The target is the CRISPR-associated endoribonuclease Cas2 from Gammaproteobacteria.

Target sequence: MAKTTEVIIAYDIEDNKTRTRLFNQLKDVGMISIQKSVMWGRLLPADIKLAKRILSSEIESGNDKVFILVSKLSENAQFYGLAPDFEEYDGHGIF

Starting nanobody, numbered sequentially along the chain: DVQLQASGGGSVQAGGSLRLSCVASQNFFLSRSNGWYRQVPGSQRERVALIVNDLSSAAGSVEGRFTISRDNAKNSIYLQMNNLKPEDSAVYYCRATGTEVYWGQGTQVTVSS

Here is the predicted structure of the unmutated complex.
């Protein structure tokens, strides 16, 4: 069984079309939105490479800000207010 | 606006190969992520393979056996399926993802043991 890694991508992108393209493509890679402009997923190594390729293709220099972080968010983070439902969201196969 | 036409499915014995094709009605694939998904009755669609530019990924269950590719001149993506197994039997759908998301109509693959 191939091992997945928890990945977080957070972005601040001004252009609406670029933001929509990024969101849709990151969902294809297996990520879900856990709050506004923050995506999370359990990704295979090859899918992490695809996510990074999507970022480099969509993000232009200038005012856009994006980071990618590998972290077990589901285990290490504390949530205040409404917490994400990591079990209910399965971004890997439902369309 | 964009129509995706998937083809190339059929029946094959286990261990055999098939090549699926998906053609777009216009030059749509170049700047988008593109993929193949499959669905068995009673299950949800699962991702099989994805390509972004020249970089691709295949699902673990098909790793080393299936390869996605893109031919920009023919406005097409392909799925080369080698060493087919009965559990690969499904309807296969192509998908193109950008500002909008588009699906093909599907093509049946049936693998006999």
């Amino acid at each position: 069984m191939a091992k997945t890694t928890e990945v977080i991508i957070a972005y601040d992108i001004e252009d609406n079309k670029t933001r929509t393209r990024l969101f849709n493509q990151l969902k294809d890679v297996g990520m879900i939105s856990i709050q506004k402009s923050v995506m999370w997923g359990r990704l295979l190594p090859a899918d992490i490479k695809l996510a990074k390729r999507i970022l480099s293709s969509e993000i232009e220099s200038g005012n856009d800000k994006v980071f990618i972080l590998v972290s077990k968010l589901s285990e290490n983070a504390q949530f205040y207010g409404l917490a994400p439902d990591f079990e209910e969201y399965d971004g890997h196969g439902i369309f | 606006d964009v129509q995706l036409q998937a083809s190339g499915g059929g029946s094959v014995q286990a261990g055999g190969s098939l090549r699926l094709s998906c053609v777009a009605s216009q030059n749509f694939f170049l700047s988008r992520s593109n993929g193949w998904y499959r669905q068995v009755p009673g299950s949800q669609r699962e991702r099989v393979a994805l390509i972004v530019n020249d970089l691709s990924s295949a699902a673990g269950s098909v790793e080393g056996r299936f390869t996605i590719s893109r031919d920009n001149a023919k406005n097409s993506i392909y799925l080369q399926m080698n060493n087919l197994k009965p559990e690969d039997s499904a309807v296969y759908y192509c998908r193109a993802t950008g500002t909008e998301v588009y699906w093909g109509q599907g093509t049946q693959v049936t693998v006999s043991s």

All the structures and effects described here were computed, and none has been checked by experiment.

The first variant combined S57G and T97V and was predicted to bind much more weakly than the starting design. The nanobody's Ser57, in CDR2, had rested against the target's Ala46 and Leu50 and hydrogen-bonded to Asp47. Its Thr97, in CDR3, had lain against the target's Asn24, Gln25 and Asp28, with a hydrogen bond to Asp28. Both substitutions removed a hydroxyl facing an aspartate, a plausible cost, but the variant could not be placed reliably on the target.

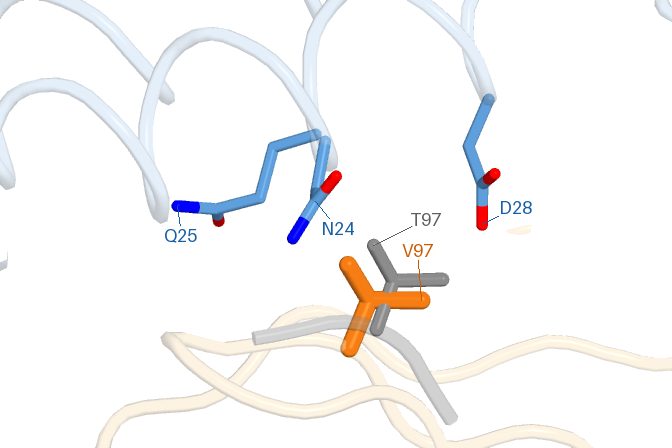
T97V beside the target's Asn24, Gln25 and Asp28, with the old side chain gray, the new one orange and target residues blue. In every panel, a dashed line is a polar contact in that particular model; the text goes by what most predictions agree on, which may be fewer bonds.

With L50F, S57K and R95Q, predicted binding was again far weaker. The nanobody's Leu50, in CDR2, had touched the target's Asp28, Val29 and Leu50, while its Arg95, in CDR3, had formed a salt bridge with Asp28 and leaned on Phe95. No dependable model emerged, though glutamine's lack of charge and the extra bulk at positions 50 and 57 were all possible causes.

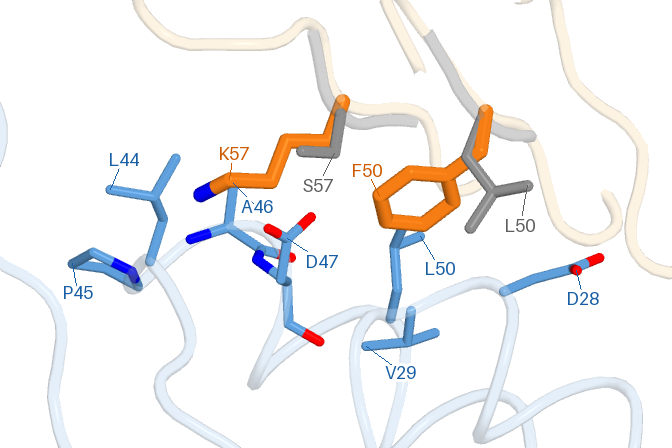
L50F and S57K laid onto the earlier pose, near the target's Asp28, Val29, Ala46, Asp47 and Leu50.

Pairing L50V with V52Q also gave a variant predicted to bind much more weakly, with an uncertain position on the target. The nanobody's Val52 had sat against the target's Leu50, Arg53 and Ile54, a largely hydrophobic patch. Shortening one CDR2 side chain and making the other polar probably spoiled that fit.

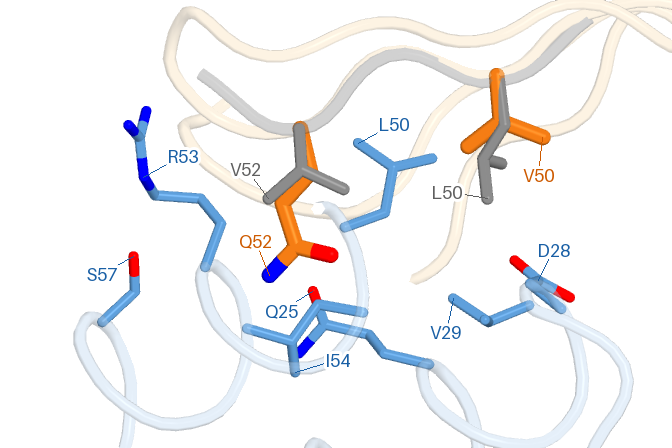
V52Q and L50V laid onto the earlier pose, near the target's Val29, Leu50, Arg53 and Ile54.

N53Q with T99V was predicted to bind more tightly and became the running best. In CDR2, Asn53 had hydrogen-bonded to the target's Ser57; the longer Gln53 instead lay along the target's Arg53 and hydrogen-bonded to it. In CDR3, Val99 traded the threonine's contact with the target's Thr20 for Lys17 and Arg21, whose long aliphatic stems can suit a nonpolar neighbor, and kept the backbone hydrogen bond to Asn24. Either substitution could have supplied the gain.

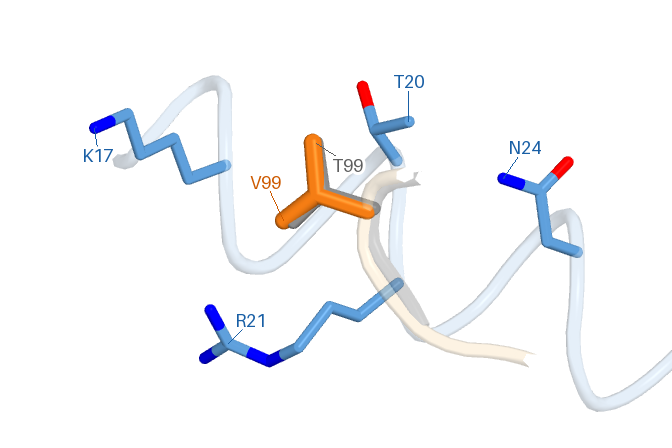
T99V with the target's Lys17, Thr20, Arg21 and Asn24.

Adding S33R, D54Y and V99E to that design made predicted binding much weaker. Ser33, in CDR1, had touched the target's Gln25 and hydrogen-bonded to Asp28, and the nanobody's Asp54 had formed a salt bridge with the target's Arg53. Tyrosine could not keep that charge pair. Arginine near Asp28 and glutamate near Lys17 and Arg21 looked complementary, but no reliable complex was found to show such pairings.

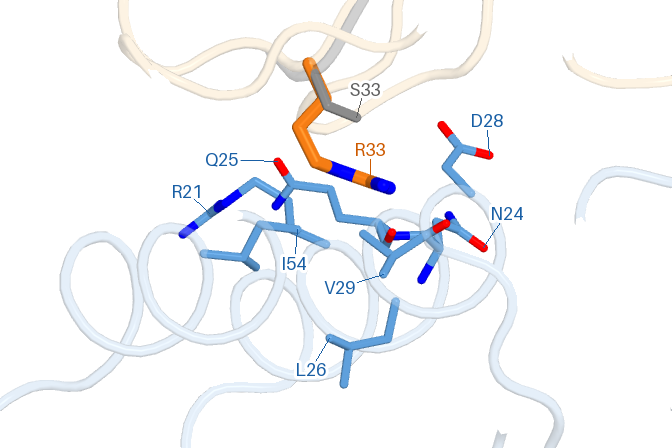
S33R laid onto the earlier pose, near the target's Asn24, Gln25, Asp28 and Val29.

A variant carrying V52L, S57W and V99S was predicted to bind far more weakly than the running best, and its placement was unresolved. Tryptophan may have been too large for the serine's spot beside the target's Ala46 and Asp47, while Ser99 offered less nonpolar surface to Lys17 and Arg21.

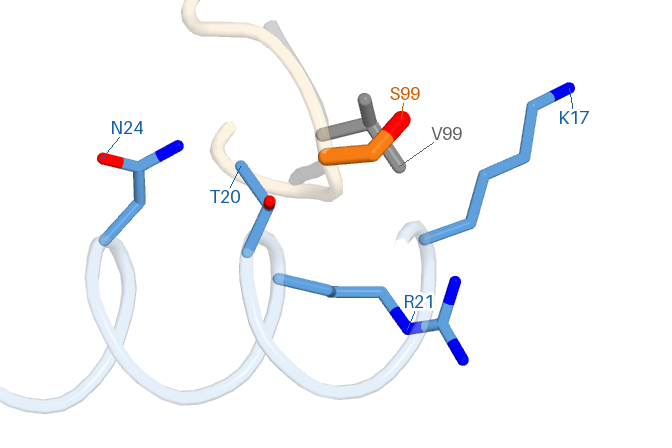
V99S with the target's Lys17, Thr20, Arg21 and Asn24.

The combination of T97V and V99L was predicted to bind more weakly. Val97 still touched the target's Asn24 and Gln25 but lost both the contact and the hydrogen bond with Asp28, which gained a bond from the nanobody's framework Tyr37 instead. Leu99 kept the valine's interactions and added the target's Thr20. The missing hydroxyl at position 97 therefore seemed the likelier cause.

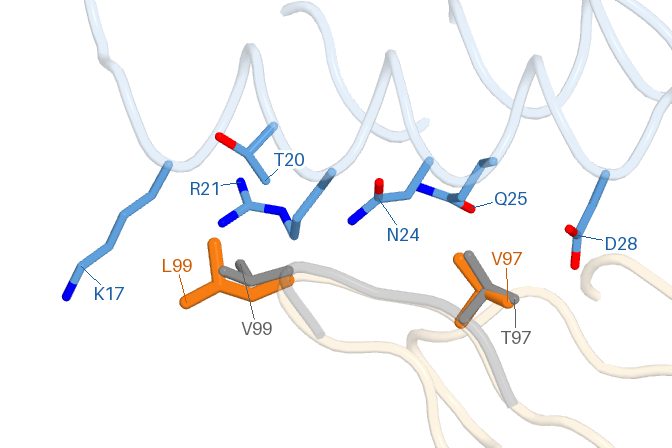
V99L and T97V with the target's Lys17, Thr20, Arg21, Asn24, Gln25 and Asp28.

V52L together with R95K left predicted binding about the same, and the running best was retained. Lys95 preserved the salt bridge with the target's Asp28 but no longer reached Phe95. Leu52 kept the target's Arg53 and Ile54 and gave up its Leu50, which the nanobody's Leu55 picked up. Elsewhere, Tyr37 bonded to Asp28, and the framework's Gln44 left the target's Ile94. Keeping the charge at 95 and the hydrophobic character at 52 apparently sufficed.

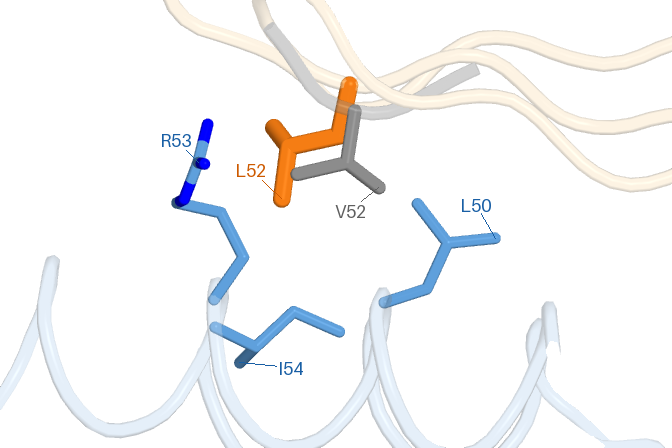
V52L with the target's Leu50, Arg53 and Ile54.

For R95W with V99Y, the prediction was much weaker binding. The nanobody shifted on the target: Trp95 met the target's His92 in place of Asp28 and Phe95, and Tyr99 found no stable partner. Val52 also moved from the target's Arg53 to Gln25. Losing the salt bridge, adding two large rings, or both may have displaced it.

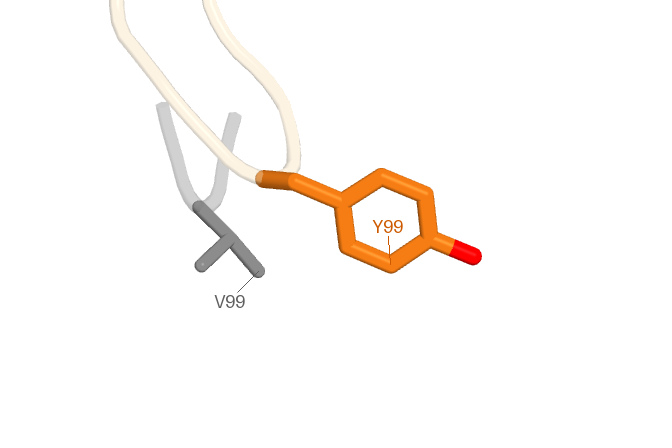
V99Y, with the old binder laid onto the new pose and no target residue near enough to draw.

R95G and G98L together were predicted to bind far more weakly, and the model settled on no clear arrangement. Glycine at 95 removed the charge facing the target's Asp28 and the side chain touching Phe95. Gly98 had hydrogen-bonded to the target's Asn24 through its backbone, a bond leucine could in principle keep, so its part was unclear.

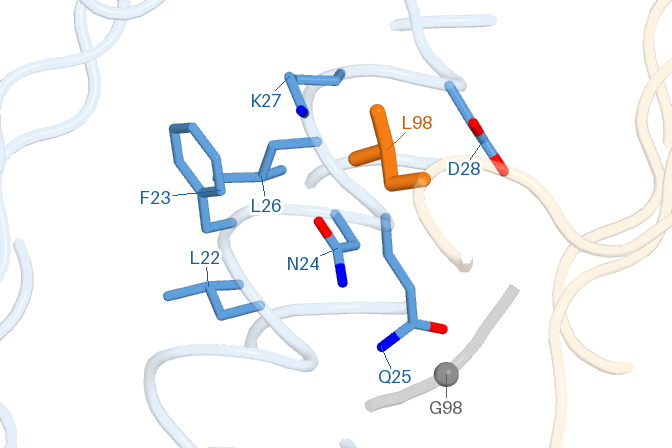
G98L laid onto the earlier pose, near the target's Asn24, Gln25, Lys27 and Asp28.

Predicted binding also fell steeply with S56L and R95L, which yielded no trustworthy complex. Ser56, in CDR2, had only grazed the target's Ala46 and Leu50, so it had few contacts to lose. Leucine at 95 could not pair with Asp28, which again suggested a need for positive charge there.

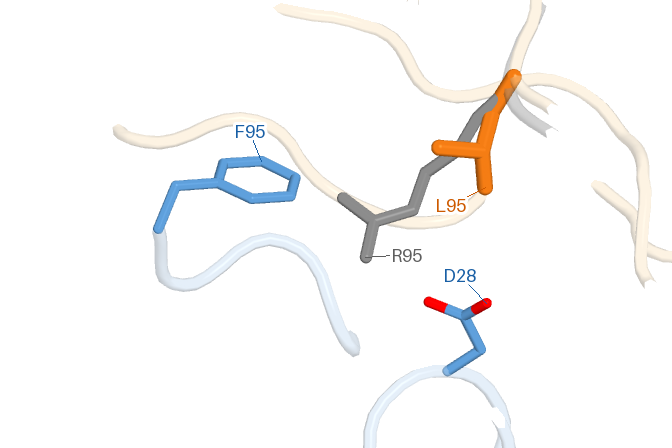
R95L with the target's Asp28 and Phe95.

The variant with L55F, T97R and V99P was predicted to bind much more weakly. The nanobody's Leu55 had lain along the target's Lys49 and Arg53. Phenylalanine changed that shape, arginine replaced the compact hydrogen-bonding Thr97, and proline, lacking an amide hydrogen, may have disturbed the backbone beside the target's Asn24. With the new geometry undetermined, these effects could not be separated.

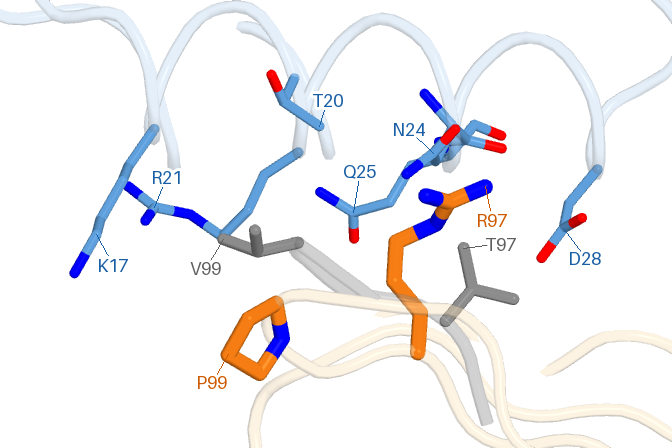
T97R and V99P laid onto the earlier pose, near the target's Lys17, Arg21, Asn24 and Asp28.

Much weaker binding was predicted for V52I with S57Y. Ile52 kept all the valine's partners. Tyr57 still touched the target's Ala46 and Leu50 but lost the hydrogen bond to Asp47. Nearby, the nanobody's Leu50 parted from the target's Val29, while Leu55 gained the target's Leu50. Position 57 was the stronger suspect, since tyrosine holds its hydroxyl much farther out than serine does.

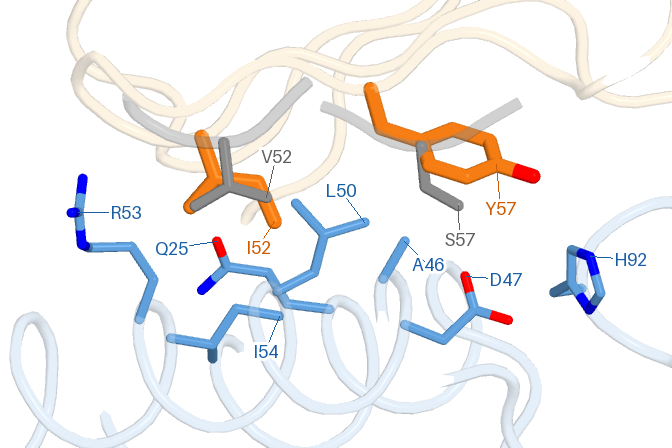
S57Y and V52I with the target's Ala46, Asp47, Leu50, Arg53 and Ile54.

S33L with A58Y was predicted to bind more tightly and took over as the running best. Leu33 gave up the serine's hydrogen bond to the target's Asp28 but nestled against both Gln25 and Asp28. Tyr58, in CDR2, only brushed the target's Leu44, as alanine had. Thr97 gained a backbone hydrogen bond to Gln25, while the nanobody's Leu50 lost touch with Asp28 and Val99 with Arg21. Fuller packing at position 33 was a plausible explanation, though it was not tested alone.

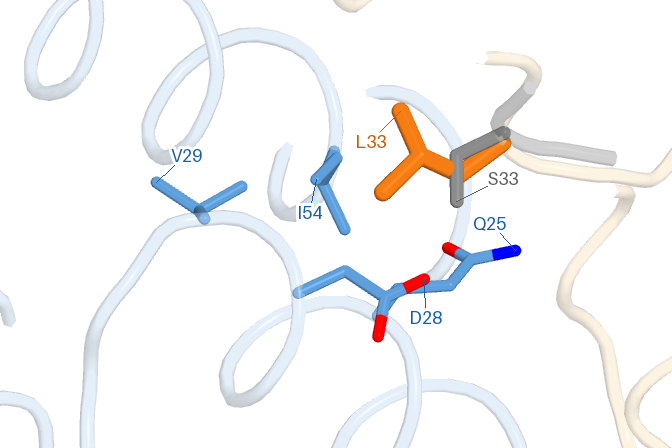
S33L with the target's Gln25, Asp28, Val29 and Ile54.

Introducing R32V, S56V and S57R gave much weaker predicted binding and no credible docking. Arg32, in CDR1, had made only a glancing contact with the target's Gln25, and Ser56 was similarly peripheral. Suspicion again fell on replacing the nanobody's Ser57: arginine could complement the target's Asp47 in charge but was probably too long.

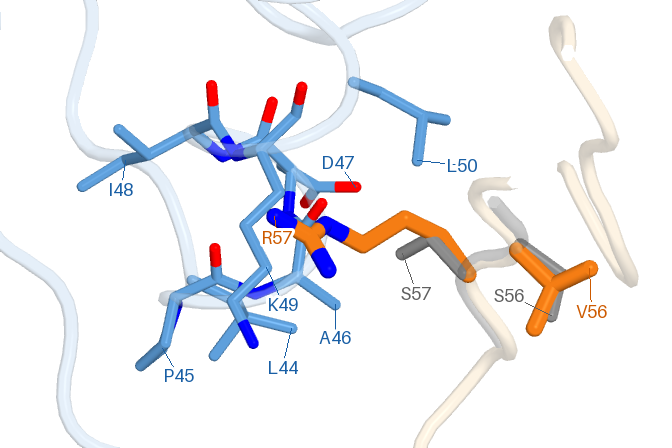
S57R and S56V laid onto the earlier pose, near the target's Ala46, Asp47, Lys49 and Leu50.

With S56Q, Y58I and G98Q, the nanobody was predicted to bind more tightly, making this the new running best. Gln98 kept the backbone hydrogen bond to the target's Asn24 and added contact with Arg21. Gln56 still only skimmed Ala46 and Leu50, and Ile58 had no lasting contact. In CDR1, Arg32 settled against the target's Arg21 and Gln25, and Leu33 gained a backbone hydrogen bond to Gln25 as Thr97 lost its own. The new contacts clustered around position 98, hinting at G98Q without isolating it.

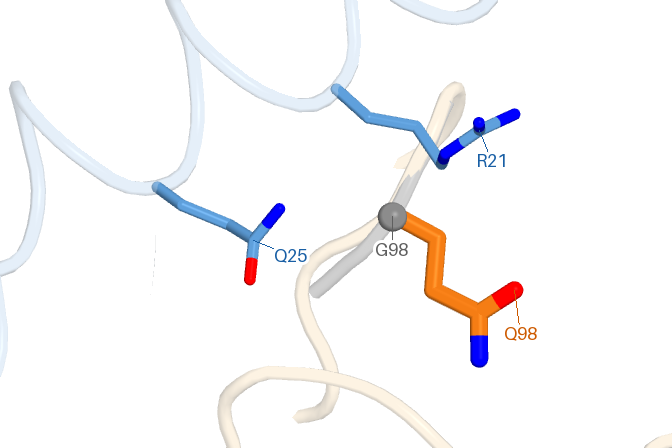
G98Q with the target's Arg21 and Gln25.

That variant was the best overall, carrying S33L, N53Q, S56Q, A58I, G98Q and T99V. It was predicted to bind much more tightly than the starting design, with a confidently modelled interface in which Arg32 formed a salt bridge with the target's Glu58 despite lying near the like-charged Arg21.

Final sequence: DVQLQASGGGSVQAGGSLRLSCVASQNFFLSRLNGWYRQVPGSQRERVALIVQDLQSIAGSVEGRFTISRDNAKNSIYLQMNNLKPEDSAVYYCRATQVEVYWGQGTQVTVSS

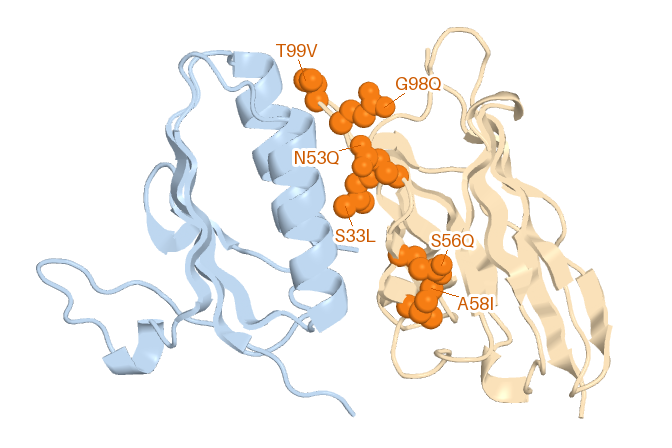
The final complex, with the target pale blue, the nanobody pale orange and side chains that differ from the start as orange spheres.

Taken together, the predictions favored a binder that satisfied the target's two helical aspartates. Asp28 was best served by a positive side chain at nanobody position 95 and threonine at 97, and Asp47 by a small serine at 57 alongside the framework's Arg47. The patch around the target's Leu50 and Ile54 suited aliphatic residues at 50, 52 and 55, with Gln53 and Asp54 engaging the target's Arg53. Along the helix from Lys17 to Asp28, the favored designs placed leucine at 33, glutamine at 98 and valine at 99, keeping the backbone hydrogen bonds to Asn24. The target's terminal Phe95 rested against Arg95 and framework residues including Tyr37 and Trp103, while nanobody positions 56 and 58 contributed little direct contact. Although substitutions always came in combination, the predictions consistently disfavored variants that replaced the nanobody's Ser57 or Thr97 or removed the positive charge at 95.